Editing a nanobody against hydroxypyruvate isomerase

The target is a bacterial hydroxypyruvate isomerase, with this sequence: MPDTSRYSAHIGYLFNELPLESRIEAARAAGFAAVEHPAPYSVPAKTMAALLRDAGLPYVQFGLRSGNAARGEKGIAIFPDRRDEFRANLAEGLDYAEAIGVRMLHAMAGVLPEAERKPEHRACYLENLRLAAGEAEKRGIRIIVEAMSPAAVPDYFLPTAASAREAIAEAGHPNLGLLLDVFHTVAAGDDPITAIHASREMIAHVHIADHPGRHEPGSGTIDYDAVRSALAEIGYTGFIGCEYVPAGATADGLGWMPQRP

The binder is a nanobody, numbered sequentially along its chain, and it starts as: QVQLVETGGGLVQAGGSLRLSCATSGFTPMIEVRGWYRQAPGKERELVASIDNFDEAEYADSVKGRFTISRDNAKNTISLEMNSLKPDDTAVYYCNIRLLGPDRSENWGQGTQVTVSS

Here is the predicted structure of the unmutated complex.
Amino acid sequence: MPDTSRYSAHIGYLFNELPLESRIEAARAAGFAAVEHPAPYSVPAKTMAALLRDAGLPYVQFGLRSGNAARGEKGIAIFPDRRDEFRANLAEGLDYAEAIGVRMLHAMAGVLPEAERKPEHRACYLENLRLAAGEAEKRGIRIIVEAMSPAAVPDYFLPTAASAREAIAEAGHPNLGLLLDVFHTVAAGDDPITAIHASREMIAHVHIADHPGRHEPGSGTIDYDAVRSALAEIGYTGFIGCEYVPAGATADGLGWMPQRP
Amino acid sequence: QVQLVETGGGLVQAGGSLRLSCATSGFTPMIEVRGWYRQAPGKERELVASIDNFDEAEYADSVKGRFTISRDNAKNTISLEMNSLKPDDTAVYYCNIRLLGPDRSENWGQGTQVTVSS
Repeated sequence: MPDTSRYSAHIGYLFNELPLESRIEAARAAGFAAVEHPAPYSVPAKTMAALLRDAGLPYVQFGLRSGNAARGEKGIAIFPDRRDEFRANLAEGLDYAEAIGVRMLHAMAGVLPEAERKPEHRACYLENLRLAAGEAEKRGIRIIVEAMSPAAVPDYFLPTAASAREAIAEAGHPNLGLLLDVFHTVAAGDDPITAIHASREMIAHVHIADHPGRHEPGSGTIDYDAVRSALAEIGYTGFIGCEYVPAGATADGLGWMPQRP
Repeated sequence: QVQLVETGGGLVQAGGSLRLSCATSGFTPMIEVRGWYRQAPGKERELVASIDNFDEAEYADSVKGRFTISRDNAKNTISLEMNSLKPDDTAVYYCNIRLLGPDRSENWGQGTQVTVSS
């Protein structure tokens, strides 16, 4: 089968020109094997389940509610005074995931300038990760974490793939996994091939975009043939999430995909 | 450069409604967050409502249940539907976008006056 059988459309970015509910069929029509959207909550779960069933596509992952984006928040898991909010967000995310058949949830860490960080922020984060991983495991759902490069998200608590691997290892819960984002890895100045091999025991999902620009694969300098080979070498068989800013209309920029319908 | 133009402000009686609209023009890289802010005389500018590129909305406590933010991707517009208006809602309302990127640039409209009479 062509490699397109593993590509997931991140419909928060792809097909963003369409209403959210229309993006799933657009992804199917374009030849994607799955969809993902980090924040599906504006659509009732029964409606989302029906859209997925009608398109015949799985939904790969979404995020726990992650705070107020207008205030620059990207996750609340590091903040001790927001533990009750984190628990409520976890419960809501797990219920929604179960209703639509999603098996991975992303728990964003948080944004905090390094000068304001104290040991209790990391301690709180690890405690929340263990809680989330344990609760999700009861429902057959995995918790994933992603590093976000400083250029894209200043002061994110996990700026590199190594920092995310360290947090997962320190939390020590087997139901935690890594979302390896190739764009953020390169944007942080790291070699994505090295990062893939270092992540072999933890990798649960992959996101791709090109660098510079965060556009379609092939629009920048990342060697995606080498990336795909490295993923194969570590035995990765999961989806590859396409999280990039289309340079034009989404459908016009899909020539990078090996086979399209 | 991105340009933001607000419309829909004006004078309205308490309990009334207004709909603000903000049109974006020019080359626009991907937008991370869209928002409406307001500034009353003698007060700091405050966030009223925001919507991200995943259609998740957030509201100030003072407007929850009365205001609704939305966007129209086809028209490149951001709207704020304001119901059950109170005199305390009197302010200049500003449209704002935050772009993706290392600088996290913000762009502001010129503002539109909303006056709610008692």

The site on the target consists mostly of loops, including Gly12 to Glu17, His37 to Ala39, Arg65 to Lys74 and Ala151 to Pro154, along with Arg214, Val245, the strand residue His10 and the helix residue Arg23. All structures and effects described here come from a prediction model, and real binding may differ. Each mutant is compared with the template, the best design up to that point.

The first mutant, E32G+D52L, removes acids from CDR1 and CDR2. The model cannot place the starting nanobody reliably, so neither residue has known partners. The pair tends to worsen predicted binding. The placement stays uncertain, leaving no contacts to explain why.

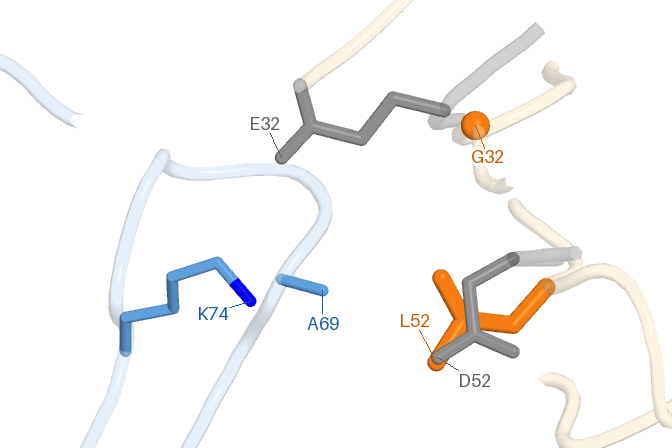
E32G and D52L near target Ala69 and Lys74, with old side chains gray, new ones orange and target residues blue. The close-ups each come from a single predicted structure, whose polar contacts are dashed; the text counts only contacts that most of the models share.

D52F+D55L swaps two CDR2 aspartates, also without known partners, for hydrophobic residues. Predicted binding deteriorates. The added hydrophobic surface does not settle the binder on the target.

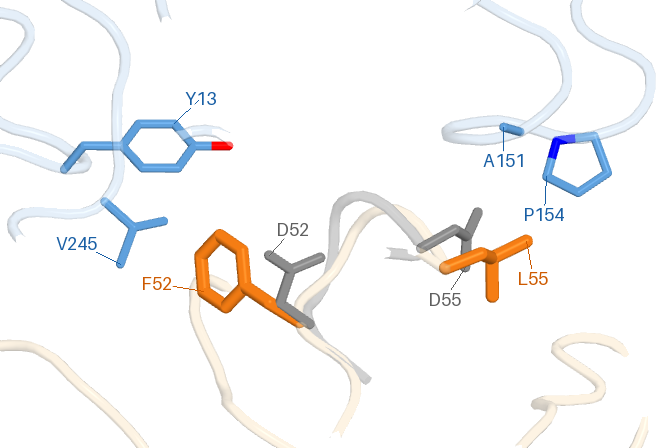
D52F and D55L with target Tyr13, Ala151, Pro154 and Val245, the old binder overlaid on the new pose.

F54D+L100R goes the other way, putting charges in place of hydrophobic residues in CDR2 and CDR3 whose contacts are still undefined. This variant shows reduced binding in the model, again with no dependable structure to interpret.

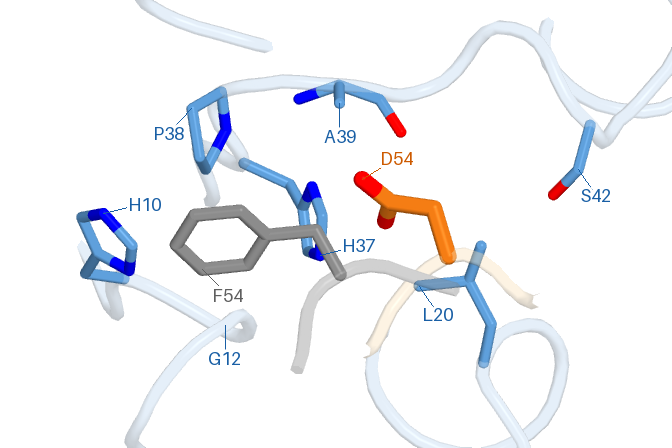
F54D near target His10, Gly12, Leu20, His37, Pro38, Ala39 and Ser42.

E58H+P102L changes another unplaced pair in CDR2 and CDR3. Against the target, this form is predicted to perform on a par with the template. Its position remains unresolved, and the starting sequence is kept.

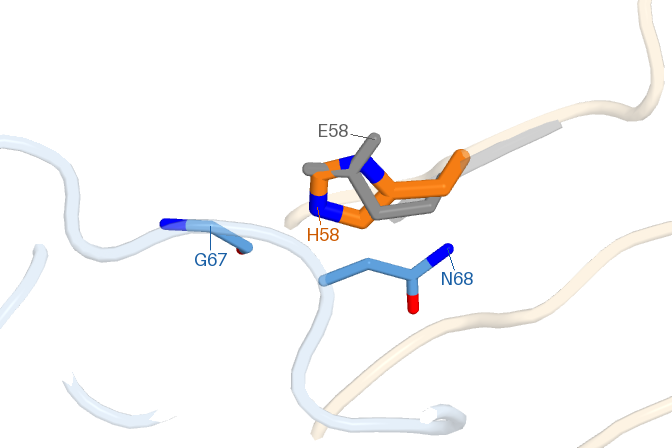
E58H near target Gly67 and Asn68.

P29G replaces a CDR1 proline that has no established partner. With this edit, the binder is expected to rank above the template, which it replaces. Gly29 makes no lasting contact, yet the interface around it can now be described. Proline restricts the backbone and glycine frees it, so the loop may more easily adopt a shape that fits.

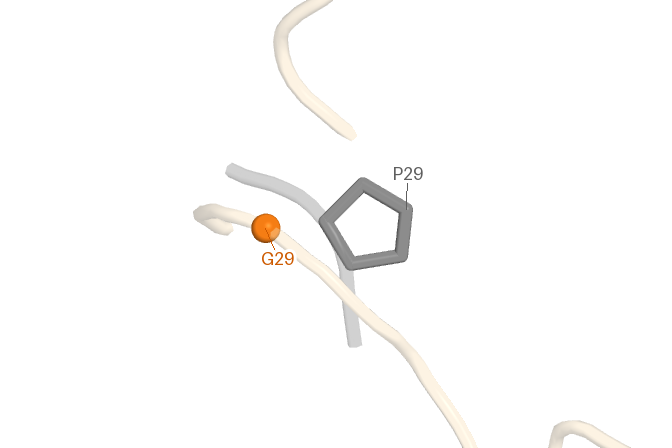
P29G, with no target residue close enough to draw.

Consider M30E+D55E+E58D. In CDR1, Met30 rests against the target's Tyr13, Asn16 and Val245. In CDR2, Asp55 grazes target Leu20, Arg23 and Ser42, and Glu58 grazes Gly67 and Asn68. The combination improves predicted binding and is carried forward. The binder shifts, giving up some packing by its Phe54 and Glu56. Glu30 still lies against Tyr13 and Val245, but adds a hydrogen bond to Tyr13 and a salt bridge to target Arg214. Glu55 pairs with Arg23 and hydrogen-bonds to target His37, while Asp58 hydrogen-bonds to Asn68. These polar interactions plausibly drive the gain, though no edit can be credited alone.

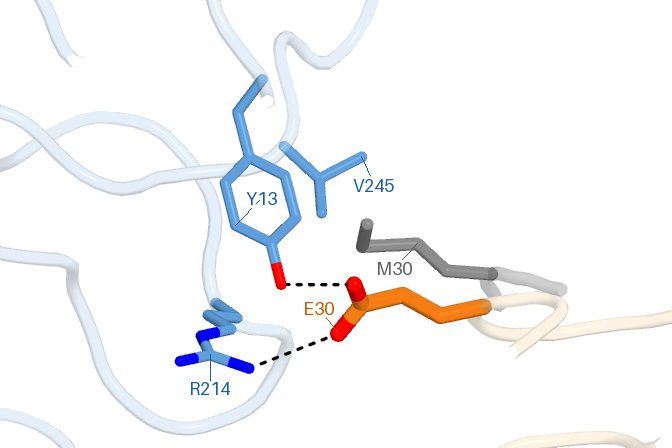
M30E with target Tyr13, Arg214 and Val245, the old binder overlaid on the new pose.

E32D+L100A shortens two side chains. Glu32 leans on target Lys74 and forms a salt bridge with it, while Leu100 only brushes target Ala152 and Arg214. Predicted binding improves, giving a new template. Asp32 keeps the salt bridge, Ala100 has no steady partner, and the binder's Asp58 loses its hydrogen bond. The contacts do not account for the gain.

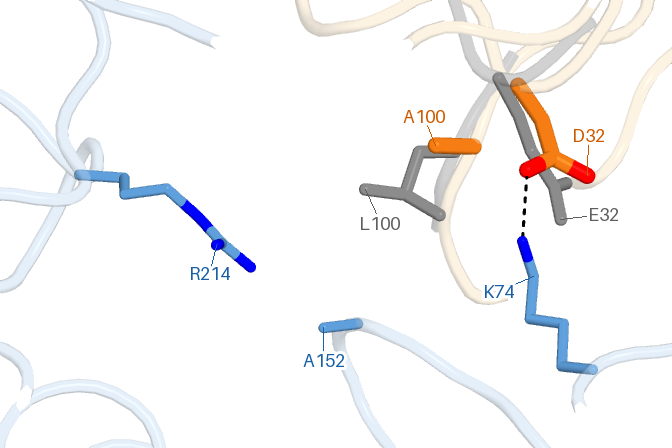
E32D and L100A with target Lys74, Ala152 and Arg214.

G101K adds a long, charged side chain where a CDR3 glycine skims target Ala151, Ala152 and Pro154. The variant shows greatly reduced binding in the model, even though Lys101 packs against all three. This nonpolar patch offers the charge no partner, and the loop may also need glycine's flexibility. More contact need not mean a better fit.

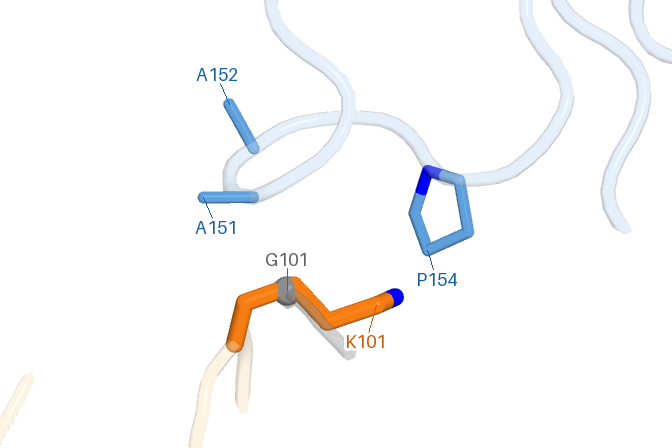
G101K with target Ala151, Ala152 and Pro154.

F54W+P102T alters two packing residues. Phe54 nestles among target His10, Gly12, Tyr13 and Pro38, and Pro102 lies on target Ala151. This form is predicted to perform far worse than the template. Trp54 additionally reaches target His37 and Ala39, but Thr102 leaves the surface and the binder's Glu30 slips off Val245. The larger ring may crowd its pocket, or CDR3 may need its proline.

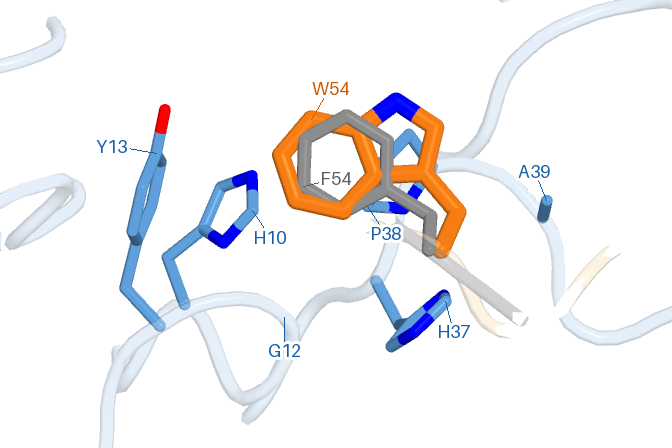
F54W with target His10, Gly12, Tyr13, His37, Pro38 and Ala39.

D52S+R98L removes two charges beside one target loop. Asp52 only just reaches its Ala69, while Arg98 in CDR3 hydrogen-bonds to the backbone of Ala69 and Ala70. With these edits, the binder is expected to rank above the template, and both are kept. Leu98 makes no steady contact, but Ser52 and the binder's Glu56 settle onto Ala69 as its Val33 moves off. The binder's Ser50 now hydrogen-bonds to the Ala70 backbone, and framework Leu47 meets target Arg71. Clearing the two charged groups may let this loop sit closer to CDR2.

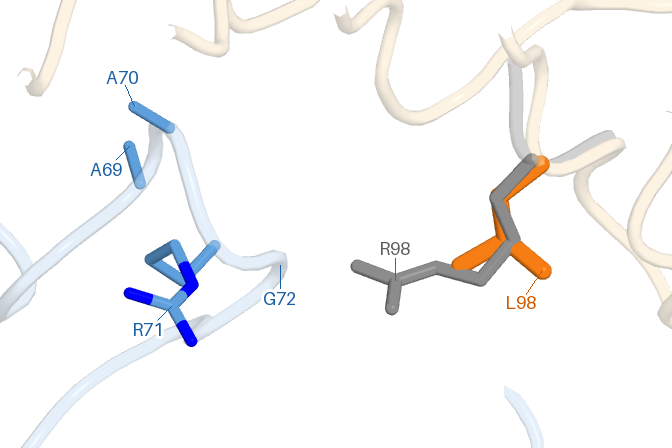
R98L with target Ala69, Ala70, Arg71 and Gly72.

Consider E55D+R104F, where Glu55 pairs with target Arg23 and Arg104 in CDR3 lies against target Pro154. Predicted binding worsens sharply. Asp55 keeps the salt bridge, whereas Phe104 finds no steady contact. Either the lost packing or the acid's shorter reach could be responsible.

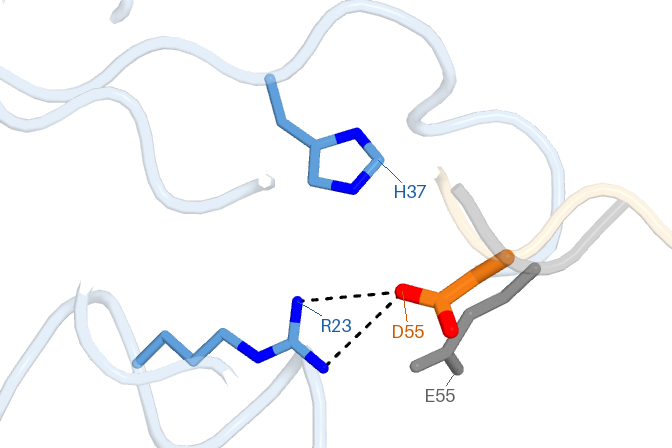
E55D with target Arg23 and His37.

N53I+E55D+A100P shortens the same partner of Arg23 and replaces Asn53 and Ala100, which lightly touch target Tyr13 and Ala152, respectively. Predicted binding deteriorates greatly. Ile53 packs against Tyr13 and the salt bridge survives, but Pro100 has no partner, and the binder's Glu30, Leu47 and Ser50 each lose a contact. A local gain seems to come at the expense of the wider fit.

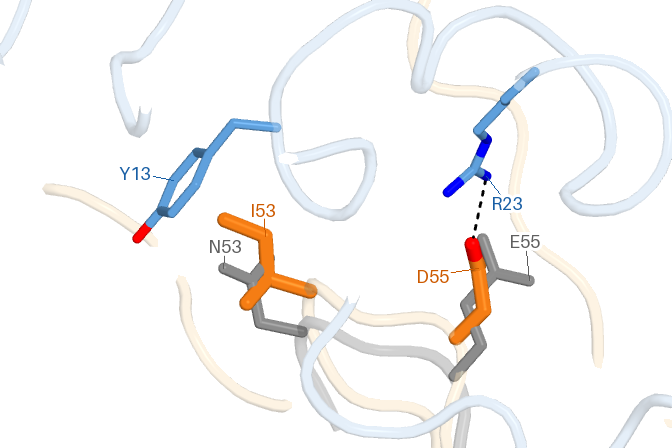
N53I and E55D with target Tyr13 and Arg23.

E30P+P102D changes Glu30, which engages target Tyr13, Arg214 and Val245, and Pro102, which covers target Ala151. The variant shows far weaker binding in the model. Pro30 preserves the packing but can form neither the hydrogen bond nor the salt bridge, and Asp102 loses touch with the target. The binder shifts, loosening CDR2's hold on Ala69 and Ala70 and bringing its own framework Arg71 near target Arg23, where the like charges probably repel.

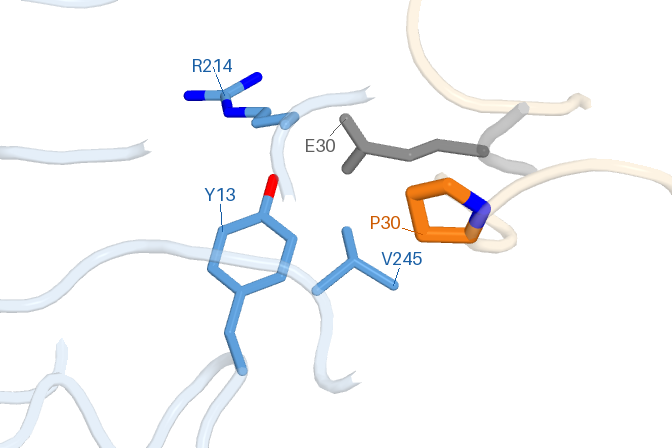
E30P with target Tyr13, Arg214 and Val245.

E55D+A100L returns to Glu55, paired with target Arg23, and Ala100, at the edge of target Ala152. This form is predicted to perform worse than the template. Here Asp55 loses the salt bridge, Leu100 merely grazes the surface, and the binder's Leu47, Ser50 and Ser52 lose their contacts. All three E55D mutants fall short, which suggests that glutamate's length helps, although each carries other edits.

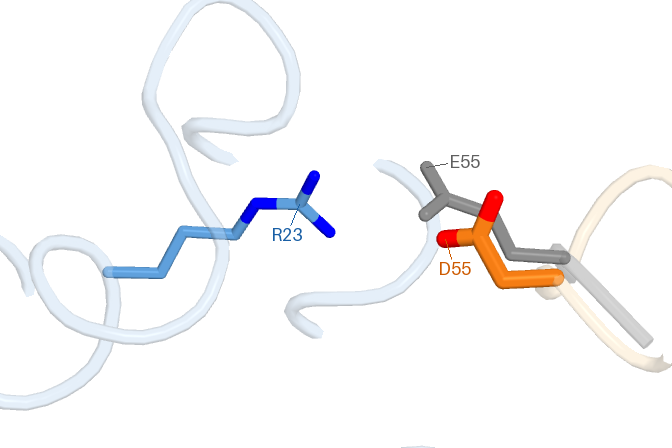
E55D with target Arg23.

S52W puts a large aromatic ring where a small serine fits against target Ala69. With this edit, the binder is expected to rank far below the template. The model can no longer place it reliably, most likely because there is no room for tryptophan beside this loop.

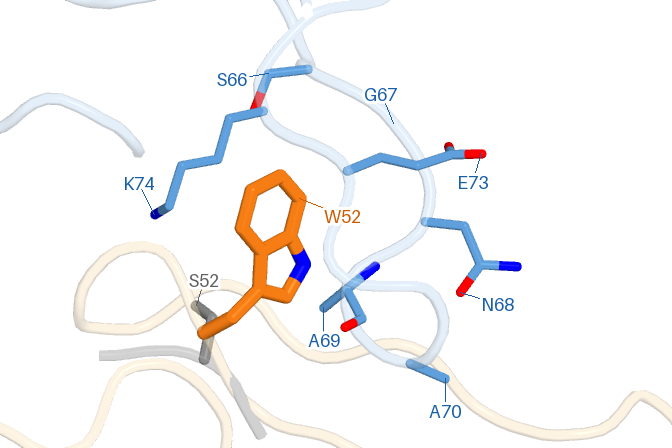
S52W near target Ser66 to Ala70, Glu73 and Lys74.

Consider S50D+S52D+D58S, all in CDR2. Ser50 hydrogen-bonds to the backbone of target Ala70, Ser52 rests on Ala69, and Asp58 again hydrogen-bonds to Asn68 while pairing with target Arg71. Predicted binding worsens greatly. Asp50 touches Ala70 without the hydrogen bond, Asp52 hardly reaches Ala69, and Ser58 loses both partners. Negative charge has moved from an arginine that complements it to alanines that cannot, a likely source of the loss.

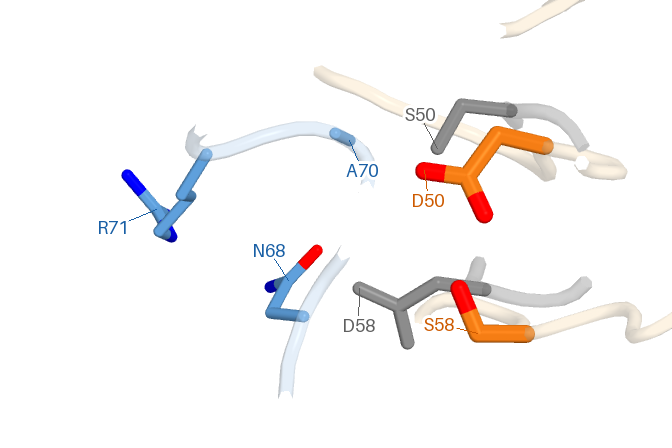
S50D and D58S with target Asn68, Ala70 and Arg71.

E30D+A57I shortens Glu30, the partner of target Tyr13, Arg214 and Val245, and enlarges Ala57, which brushes target Ala70. Predicted binding deteriorates greatly. Asp30 keeps the charge but forms neither polar interaction, apparently because it is too short. Ile57 finds no partner, and the binder's Leu47, Ser50 and Ser52 lose their contacts, so either edit may contribute.

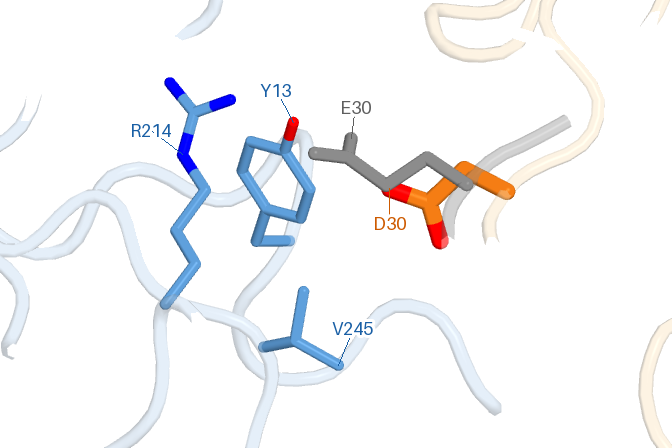
E30D with target Tyr13, Arg214 and Val245.

The best design therefore carries P29G+M30E+E32D+D52S+D55E+E58D+R98L+L100A. It has a confidently modelled interface and is predicted to bind far better than the start. Its sequence is: QVQLVETGGGLVQAGGSLRLSCATSGFTGEIDVRGWYRQAPGKERELVASISNFEEADYADSVKGRFTISRDNAKNTISLEMNSLKPDDTAVYYCNILLAGPDRSENWGQGTQVTVSS

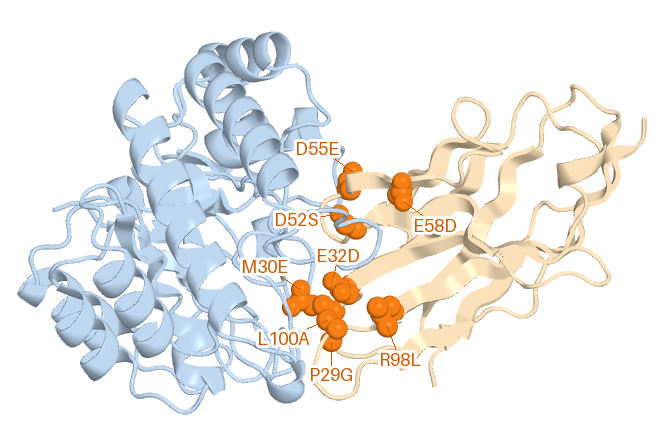
The final complex, target pale blue and binder pale orange, with side chains that differ from the start as orange spheres.

The predictions favor a binder whose acids meet the target's basic residues: Glu30 with Arg214, Asp32 with Lys74, Glu55 with Arg23, Glu56 with Arg65, and Asp58 with Arg71. Glutamate's reach appears useful at positions 30 and 55, while aspartate suffices at 32 and 58. The binder's Phe54 supplies an aromatic ring beside target Tyr13, and its Pro102 and Arg104 cover target Ala151 and Pro154. Framework Leu47 rests on target Arg71, and framework Asn73 and Ala74 meet target Asn16 and Glu17.

The predictions also favor small, uncharged serines at binder positions 50 and 52, against the target's Ala69 and Ala70, and glycines at 29 and 101. They argue against bulk at 52, lysine at 101 and, less certainly, acids facing the alanine loop or a larger ring at 54. Extra packing is expected to be a poor trade when it disturbs the fit elsewhere.